The target was a WXG100 family type VII secretion target from Ilumatobacter sp.

Target sequence: MANFTGMDIPAVRNLSKQLKGRADEIQTISQQLTSQLDSTPWKGPDRQQFHGEWNGRYRQALNTVVQGLEQASQTAQRNADEQEQASSR

Starting binder sequence: MPSLEEILEELLEFARVVKRQLAPLIEMIERRIPPEEEEPDPDPDDPEDPPIRLRFFREFLEALRAIYEDIEQIQRRARRMLRQARRAAA

Folding the sequences together gives this model.
């Protein structure tokens, strides 16, 4: 109780915003590289194998990371909102 | 109603889990994309020359590394705030 001040709420919101920003960057980079891979004049079985690994493994791992970052961000934001409401007189 | 300490501990746990997912992904990509200085010169007779496709994935790898470091900075800030909250409670 006494350890949560008005300055702490904005600091938690800032950390939440930073986590959300990282999630957005990963989504953007994943989409951009998927488009670049699809448009690259690269042919042959090596391309087919990498394309399969990209869509099946790498993108799935990135989606898991994005979901974790978004969940962390949403939880931090909700907690800051609750603390702000509890602190309002 | 969670305390500041509880909020920071939860945030650190999420960041730790995210890093554990991200680090193996970075390593997988590093193993499949050789260092730039080990690449052969482009072959003008092969329009599918490896250096062109590898540039796309190197940019991605660099971005992932930067994001990983940013998450570490977020964790360091949260740890400092947590230490301050614990001292104020003592």
């Amino acid at each position: 109780m006494a350890n949560f001040t008005g300055m702490d709420i904005p600091a938690v919101r800032n950390l939440s915003k930073q986590l959300k920003g990282r999630a957005d960057e990963i989504q953007t980079i994943s989409q951009q590289l998927t488009s670049q891979l699809d448009s690259t004049p690269w042919k042959g079985p090596d391309r087919q194998q990498f394309h399969g690994e990209w869509n099946g493994r790498y993108r799935q791992a990135l989606n898991t990371v994005v979901q974790g970052l978004e969940q962390a961000s949403q939880t931090a934001q909700r907690n800051a909102d609750e603390q702000e409401q509890a602190s309002s007189r | 109603m969670p305390s500041l300490e509880e909020i920071l501990e939860e945030l650190l746990e999420f960041a730790r889990v995210v890093k554990r997912q991200l680090a193996p992904l970075i390593e997988m990509i590093e193993r499949r994309i050789p260092p730039e200085e080990e690449e052969p010169d482009p072959d003008p007779d092969d329009p599918e020359d490896p250096p062109i496709r590898l540039r796309f994935f190197r940019e991605f790898l660099e971005a992932l590394r930067a994001i990983y470091e940013d998450i570490e900075q977020i964790q360091r800030r949260a740890r400092r705030m947590l230490r301050q909250a614990r001292r104020a409670a003592a």

Every structure and every effect on binding described here came from computation, not experiment.

The first mutant was I71A, in the binder's second helix, where Ile71 only grazed the target's Leu69. Binding to the target probably deteriorated, and the starting design remained the baseline. The mutant could not be placed reliably on the target. So faint a contact hardly explained this, though isoleucine may also have braced the binder's own helices.

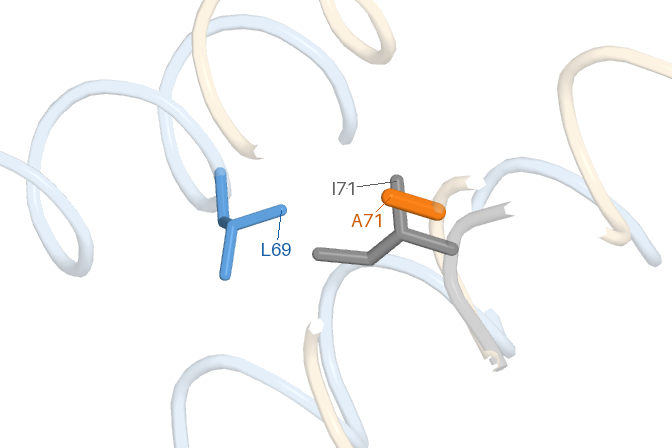
I71A overlaid on the starting design's pose near the target's Leu69, with the old side chain gray, the new one orange and target residues blue. Each close-up shows one of several predicted models, with close polar atoms joined by dashes; a bond that most other predictions lack is treated as absent in the text.

F14Y+R77Q changed both helices. Phe14 had rested on the target's Gln71, Ala72 and Thr75, while Arg77 had hydrogen-bonded to its Asn14 and lain against Leu15. Versus the baseline, the mutant was predicted to bind far tighter, and it took over that role. Tyr14 kept the ring's packing and added a hydrogen bond to Gln71; Gln77 stayed on Leu15 and bonded to Gln18. Neutral polar groups may have suited these amide-rich patches, but the gain belonged to the pair.

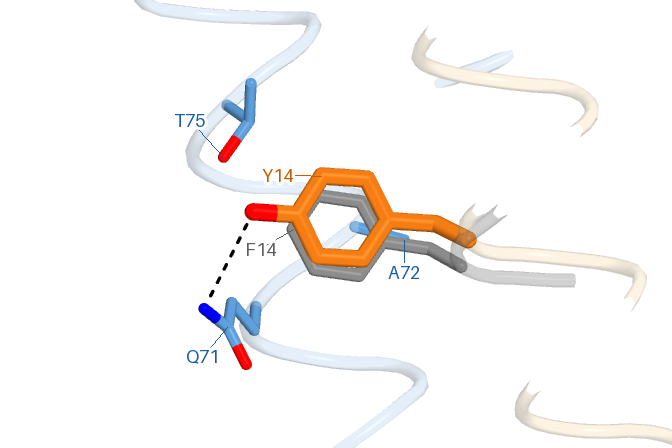
F14Y with the target's Gln71, Ala72 and Thr75.

A15I enlarged a first-helix residue that had no steady contact with the target. It was a keeper, expected to bind better, and became the baseline. Ile15 reached the target's Leu19, probably filling spare hydrophobic space. The binder's Leu11, Ile67 and Ile71 also gained packing, although Tyr14 lost its hydrogen bond to Gln71.

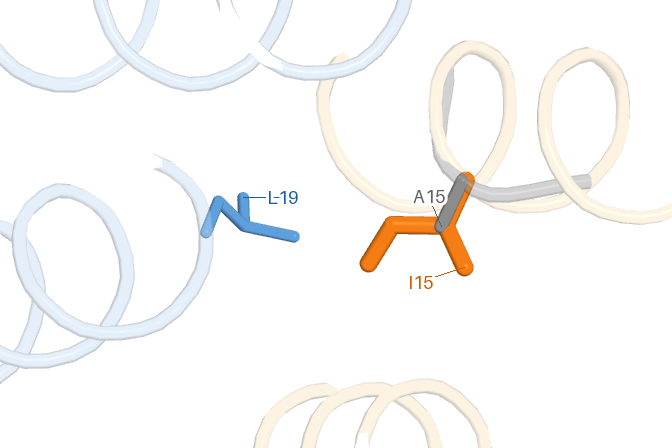
A15I with the target's Leu19.

E10D shortened the first helix's Glu10, which lay on the target's Thr75 and hydrogen-bonded to Asn79. In predicted binding, the advantage went to the baseline. Asp10 held no lasting contact, suggesting that the same charge on a shorter side chain could not reach.

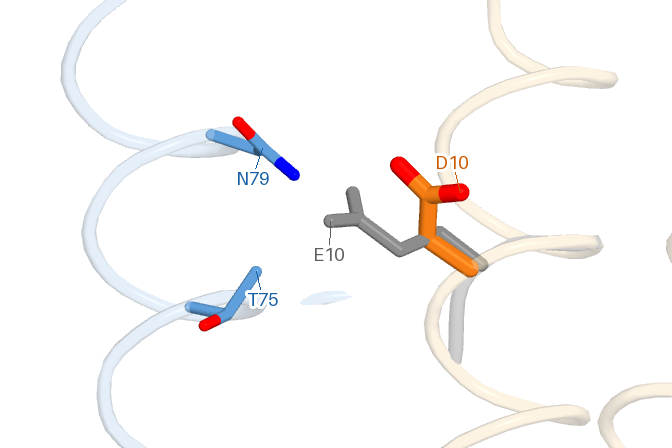
E10D with the target's Thr75 and Asn79.

R53N+I67T altered the second helix. Arg53 had packed against the target's Trp42 and Phe50 and formed a salt bridge with Asp46; Ile67 had sat on its Arg22, Glu25 and Ile26. Modelled affinity fell far below the baseline's, and no dependable bound arrangement emerged. Both replacements shortened contacting side chains and one removed a charge, so either could have been responsible.

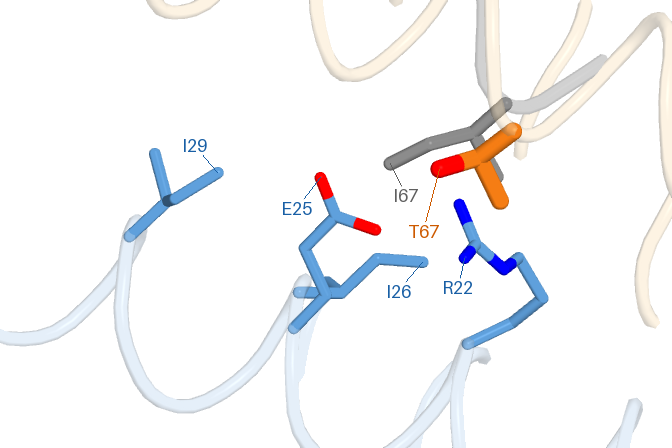
I67T with the target's Arg22, Glu25, Ile26 and Ile29.

E10K reversed the charge of the binder's Glu10, the partner of the target's Thr75 and Asn79. Binding probably deteriorated sharply, and the baseline stood. Lys10 still touched Thr75 but made no hydrogen bond to Asn79, and the binder's distant Arg53 lost its salt bridge. Taken with E10D, this suggested that the position favored both length and a hydrogen-bond acceptor.

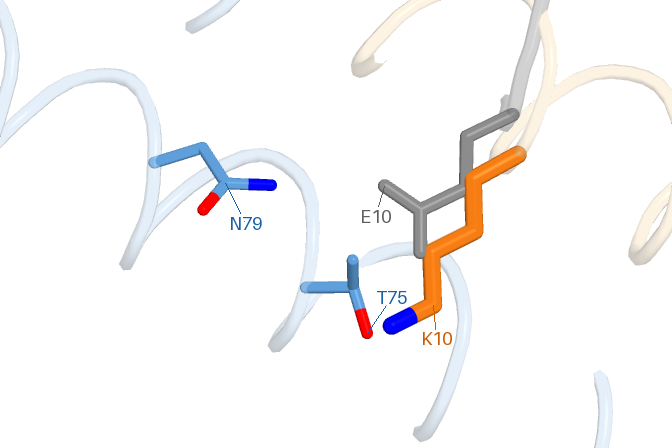
E10K with the target's Thr75 and Asn79.

P34A+E59Q+I67R combined replacements in both helices. Pro34 had no regular target contact, Glu59 skimmed the target's Gln36, and Ile67 lay on its Arg22, Glu25 and Ile26. Set against the baseline, the mutant bound tighter in the model, and all three replacements were carried forward. Ala34 stayed off the target, while Gln59 settled on Leu33. Arg67 ran along Glu25, Ile26 and Ile29 and formed a salt bridge with Glu25, despite the like charge of Arg22 nearby. Arginine's greasy stem and charged tip plausibly suited this mixed surface, though its share was not isolated.

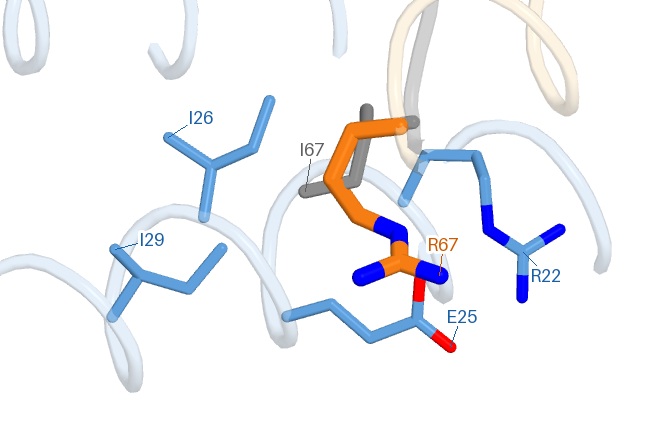
I67R with the target's Arg22, Glu25, Ile26 and Ile29.

In L11V+Y14Q+L64F, the outgoing Leu11 had nestled among the target's Leu15, Leu19, Ala72 and Ala76, Tyr14 had covered Gln71, Ala72 and Thr75, and Leu64 had touched Leu62. The mutant was dropped, with worse predicted binding. Val11 met only Thr75, and Gln14 let go of that residue, whereas Phe64 added the target's Ile26 and Ile29. Thinner packing along the first helix may have outweighed that addition.

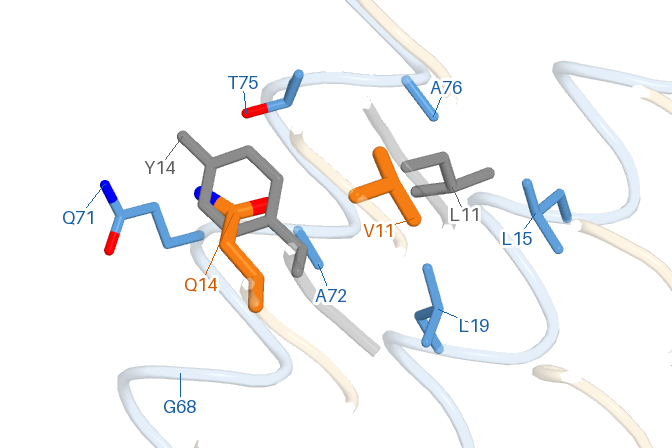
L11V and Y14Q with the target's Leu15, Leu19, Gly68, Gln71, Ala72, Thr75 and Ala76.

I15W+I74F+A78L added bulk around one patch. Ile15 had touched the target's Leu19, Ile74 its Gln18, Leu19 and Arg22, and Ala78 had just brushed Leu15. The computed comparison favored the baseline by a wide margin. The mutant had no convincing position on the target, perhaps because the larger side chains together overfilled the space.

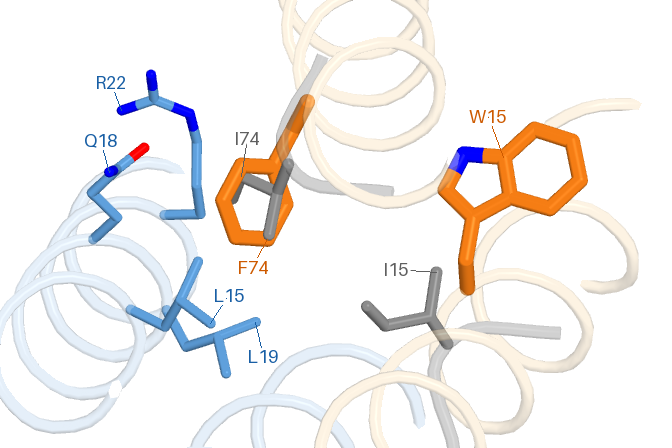
I74F and I15W with the target's Leu15, Gln18, Leu19 and Arg22.

I7A+D49N trimmed the first helix's Ile7, which packed on the target's Phe4 and Asn79, and neutralized Asp49, a loop residue with no stable target contact. Predicted affinity was about retained, and the baseline stayed. Ala7 kept both partners and Asn49 found none, so a large side chain seemed unnecessary at position 7. The binder's Glu10 regained its Thr75 and Asn79 contacts, which had lapsed in the baseline.

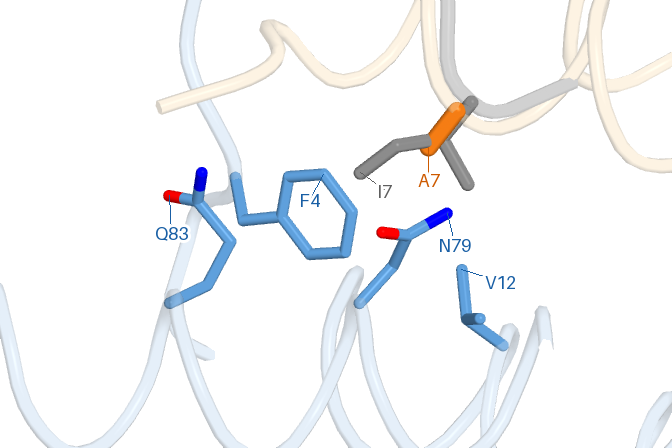
I7A with the target's Phe4, Val12, Asn79 and Gln83.

M28A+D49N paired the same loop replacement with shortening of the first helix's Met28, which lay across the target's Arg57 and Tyr58. Binding probably persisted essentially unchanged, and neither replacement was adopted. Ala28 scarcely reached Arg57, and Asn49 again stayed clear. The methionine's packing apparently contributed little.

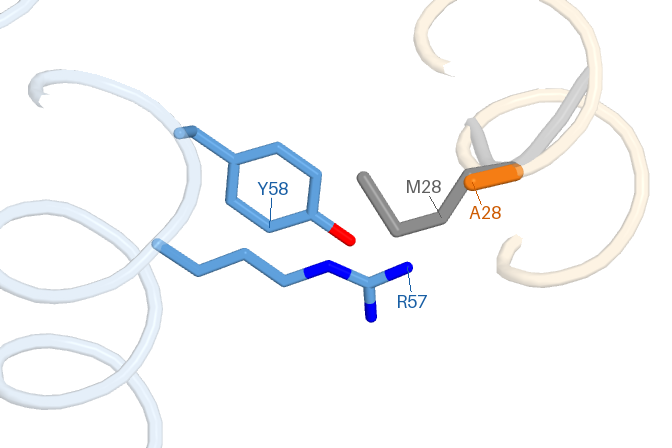
M28A with the target's Arg57 and Tyr58.

I7H+Y14D+F60W replaced Ile7, on the target's Phe4 and Asn79; Tyr14, on Gln71, Ala72 and Thr75; and Phe60, on Leu33, Trp54, Tyr58 and Leu62. The mutant was predicted to bind far more weakly than the baseline and was discarded. His7 hydrogen-bonded to Asn79 and Glu82, and Asp14 to Thr75, but they left Phe4 and Gln71 respectively. Trp60 lost Leu62. The new polar bonds seemingly could not repay the lost packing, although no single replacement could be blamed.

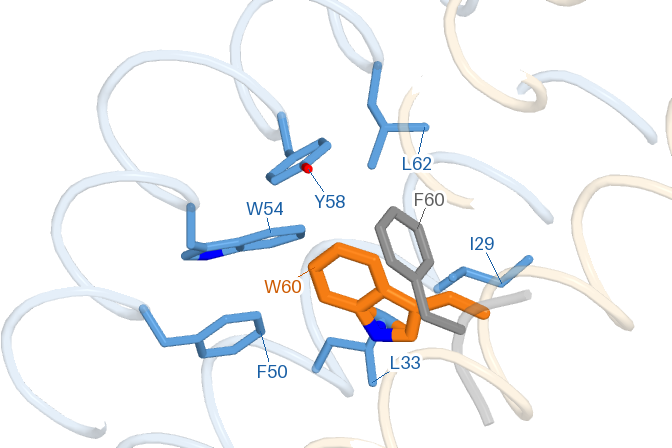
F60W with the target's Ile29, Leu33, Phe50, Trp54, Tyr58 and Leu62.

L4T+L11I+F60L involved Leu4, against the target's Phe4 and Asp8; Leu11, among Leu15, Leu19, Ala72 and Ala76; and Phe60, in the patch around Trp54. The prediction was no real gain and no real loss, so the baseline remained. Thr4 touched the target's Met7 and hydrogen-bonded to its backbone, Ile11 kept only Ala76, and Leu60 held Leu33, Trp54 and Leu62. The binder's Ala78 and Met81 gained packing, which may have offset the losses.

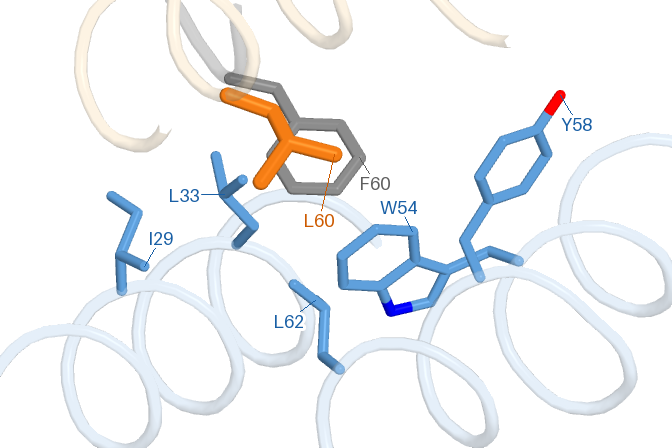
F60L with the target's Ile29, Leu33, Trp54, Tyr58 and Leu62.

D49N alone removed the charge from the binder's loop residue Asp49, which had no persistent partner on the target. Modelled binding was effectively a tie, and the replacement was not kept. Asn49 was equally detached, so it had probably been a bystander in the earlier pairs too.

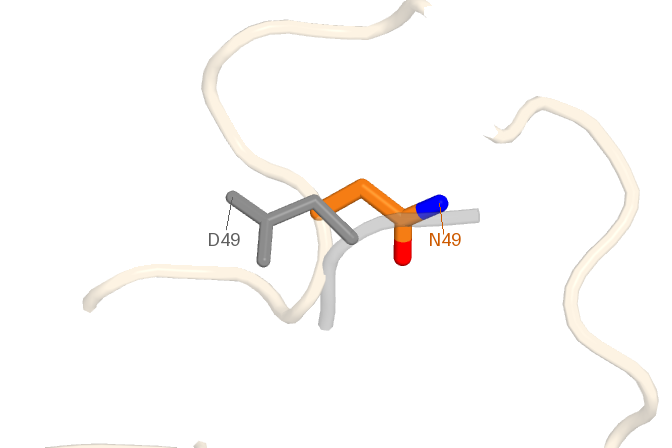
D49N, with no target residue near enough to be drawn.

L8M+L64V changed Leu8, in marginal contact with the target's Leu15, and Leu64, which rested on its Leu62. Expected affinity stayed near that of the baseline, which was retained. Met8 only brushed Val12 and Leu15, and Val64 drew back to a faint touch on Leu62. Both positions appeared to tolerate modest hydrophobic swaps.

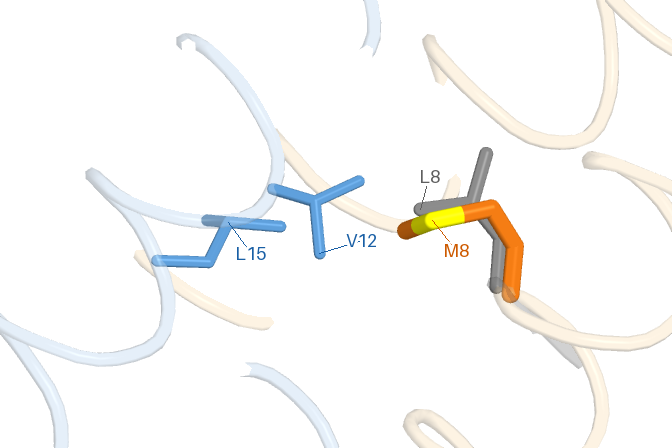
L8M with the target's Val12 and Leu15.

L4F put a ring near the start of the first helix, where Leu4 met the target's Phe4 and Asp8. Binding was probably much the same, leaving the baseline in place. The new phenylalanine lay on the target's Met7, Asp8 and Val12 and no longer on its Phe4, apparently trading one patch for a comparable one.

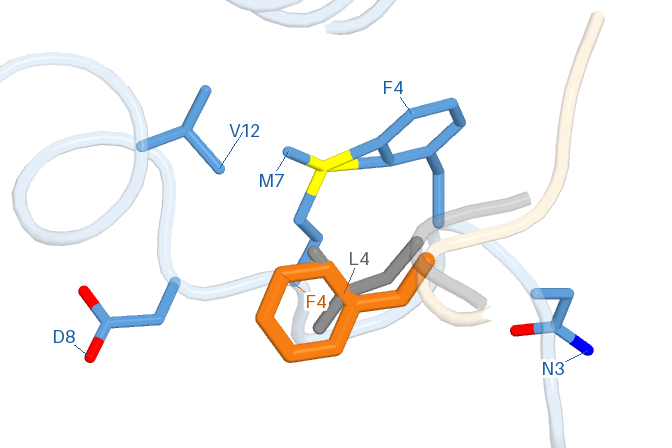
L4F with the target's Asn3, Phe4, Met7, Asp8 and Val12.

L4T+Q77E replaced that same Leu4 along with Gln77, which hydrogen-bonded to the target's Asn14 and Gln18 and leaned on Leu15. Mutant and baseline bound about equally in the model, and the baseline was kept. Thr4 again bonded to the backbone of the target's Met7, while Glu77 kept Leu15 but lost its hydrogen bonds. Those bonds were either dispensable or compensated by the threonine.

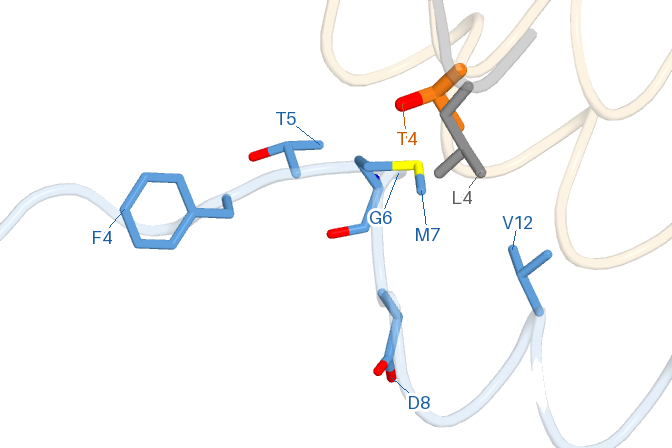
L4T with the target's Phe4, Thr5, Gly6, Met7, Asp8 and Val12.

Q21R+Q59Y+I71A changed Gln21, on the target's Thr64; Gln59, on Leu33; and Ile71, by then packed against Arg22 and Leu69. The mutant was dropped, as predicted binding was far worse. Arg21 and Tyr59 kept their packing and added hydrogen bonds to the Thr64 backbone and Gln32, respectively. Ala71 lost hold of the target, and the binder's Leu64 left Leu62. I71A was the likeliest cause, having been unfavorable alone, though the others may have contributed.

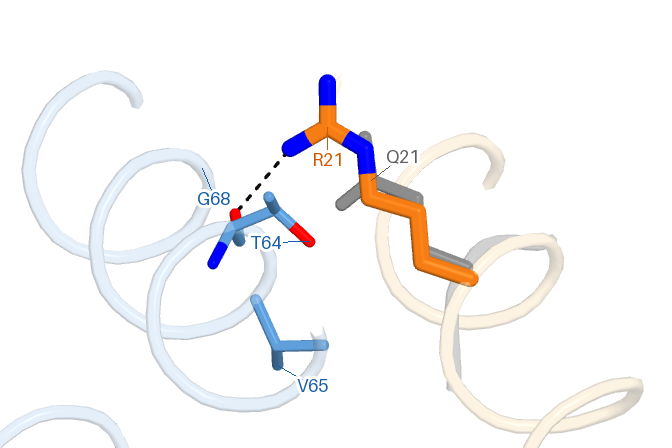
Q21R with the target's Thr64, Val65 and Gly68.

The best design overall was F14Y+A15I+P34A+E59Q+I67R+R77Q. It had a confidently modelled interface and was predicted to bind far better than the start.

Final binder sequence: MPSLEEILEELLEYIRVVKRQLAPLIEMIERRIAPEEEEPDPDPDDPEDPPIRLRFFRQFLEALRARYEDIEQIQRQARRMLRQARRAAA

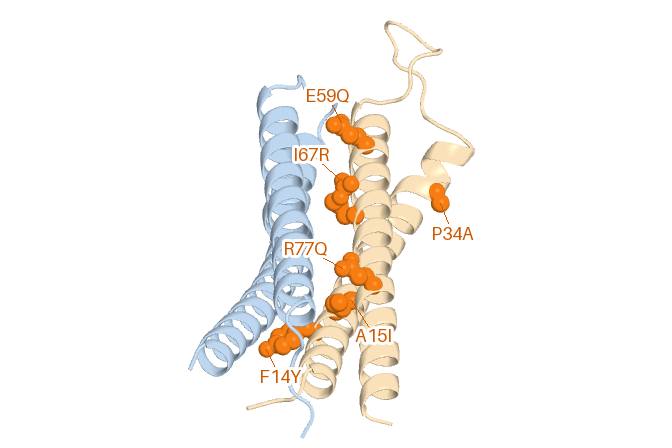
The whole final complex, with the target pale blue, the binder pale orange and side chains that differ from the start as orange spheres.

The predictions favored two binder helices laying hydrophobic side chains along the target's helices. Around the target's Leu15, Leu19 and Leu69, that meant medium aliphatic residues at binder positions 11, 15, 71 and 74, with isoleucine preferred to alanine at 15 and 71. A ring at 14 suited the target's Gln71, Ala72 and Thr75. The binder's Phe56, Phe57 and Phe60 covered the patch around the target's Leu33, Phe50 and Trp54, although leucine was tolerated at 60 in combination. Among polar residues, the favored combinations held glutamate at 10, arginine at 67 beside the target's Glu25, and glutamine at 59 and 77. Binder positions 4, 7, 8, 28 and 49 accepted some change without benefit.

The predictions disfavored aspartate or lysine at binder position 10, alanine at 71, shortening 53 and 67 together, and crowding 15, 74 and 78 at once. Combinations that removed the ring at 14 also fared worse, and extra hydrogen bonds did not rescue mutants that gave up central packing.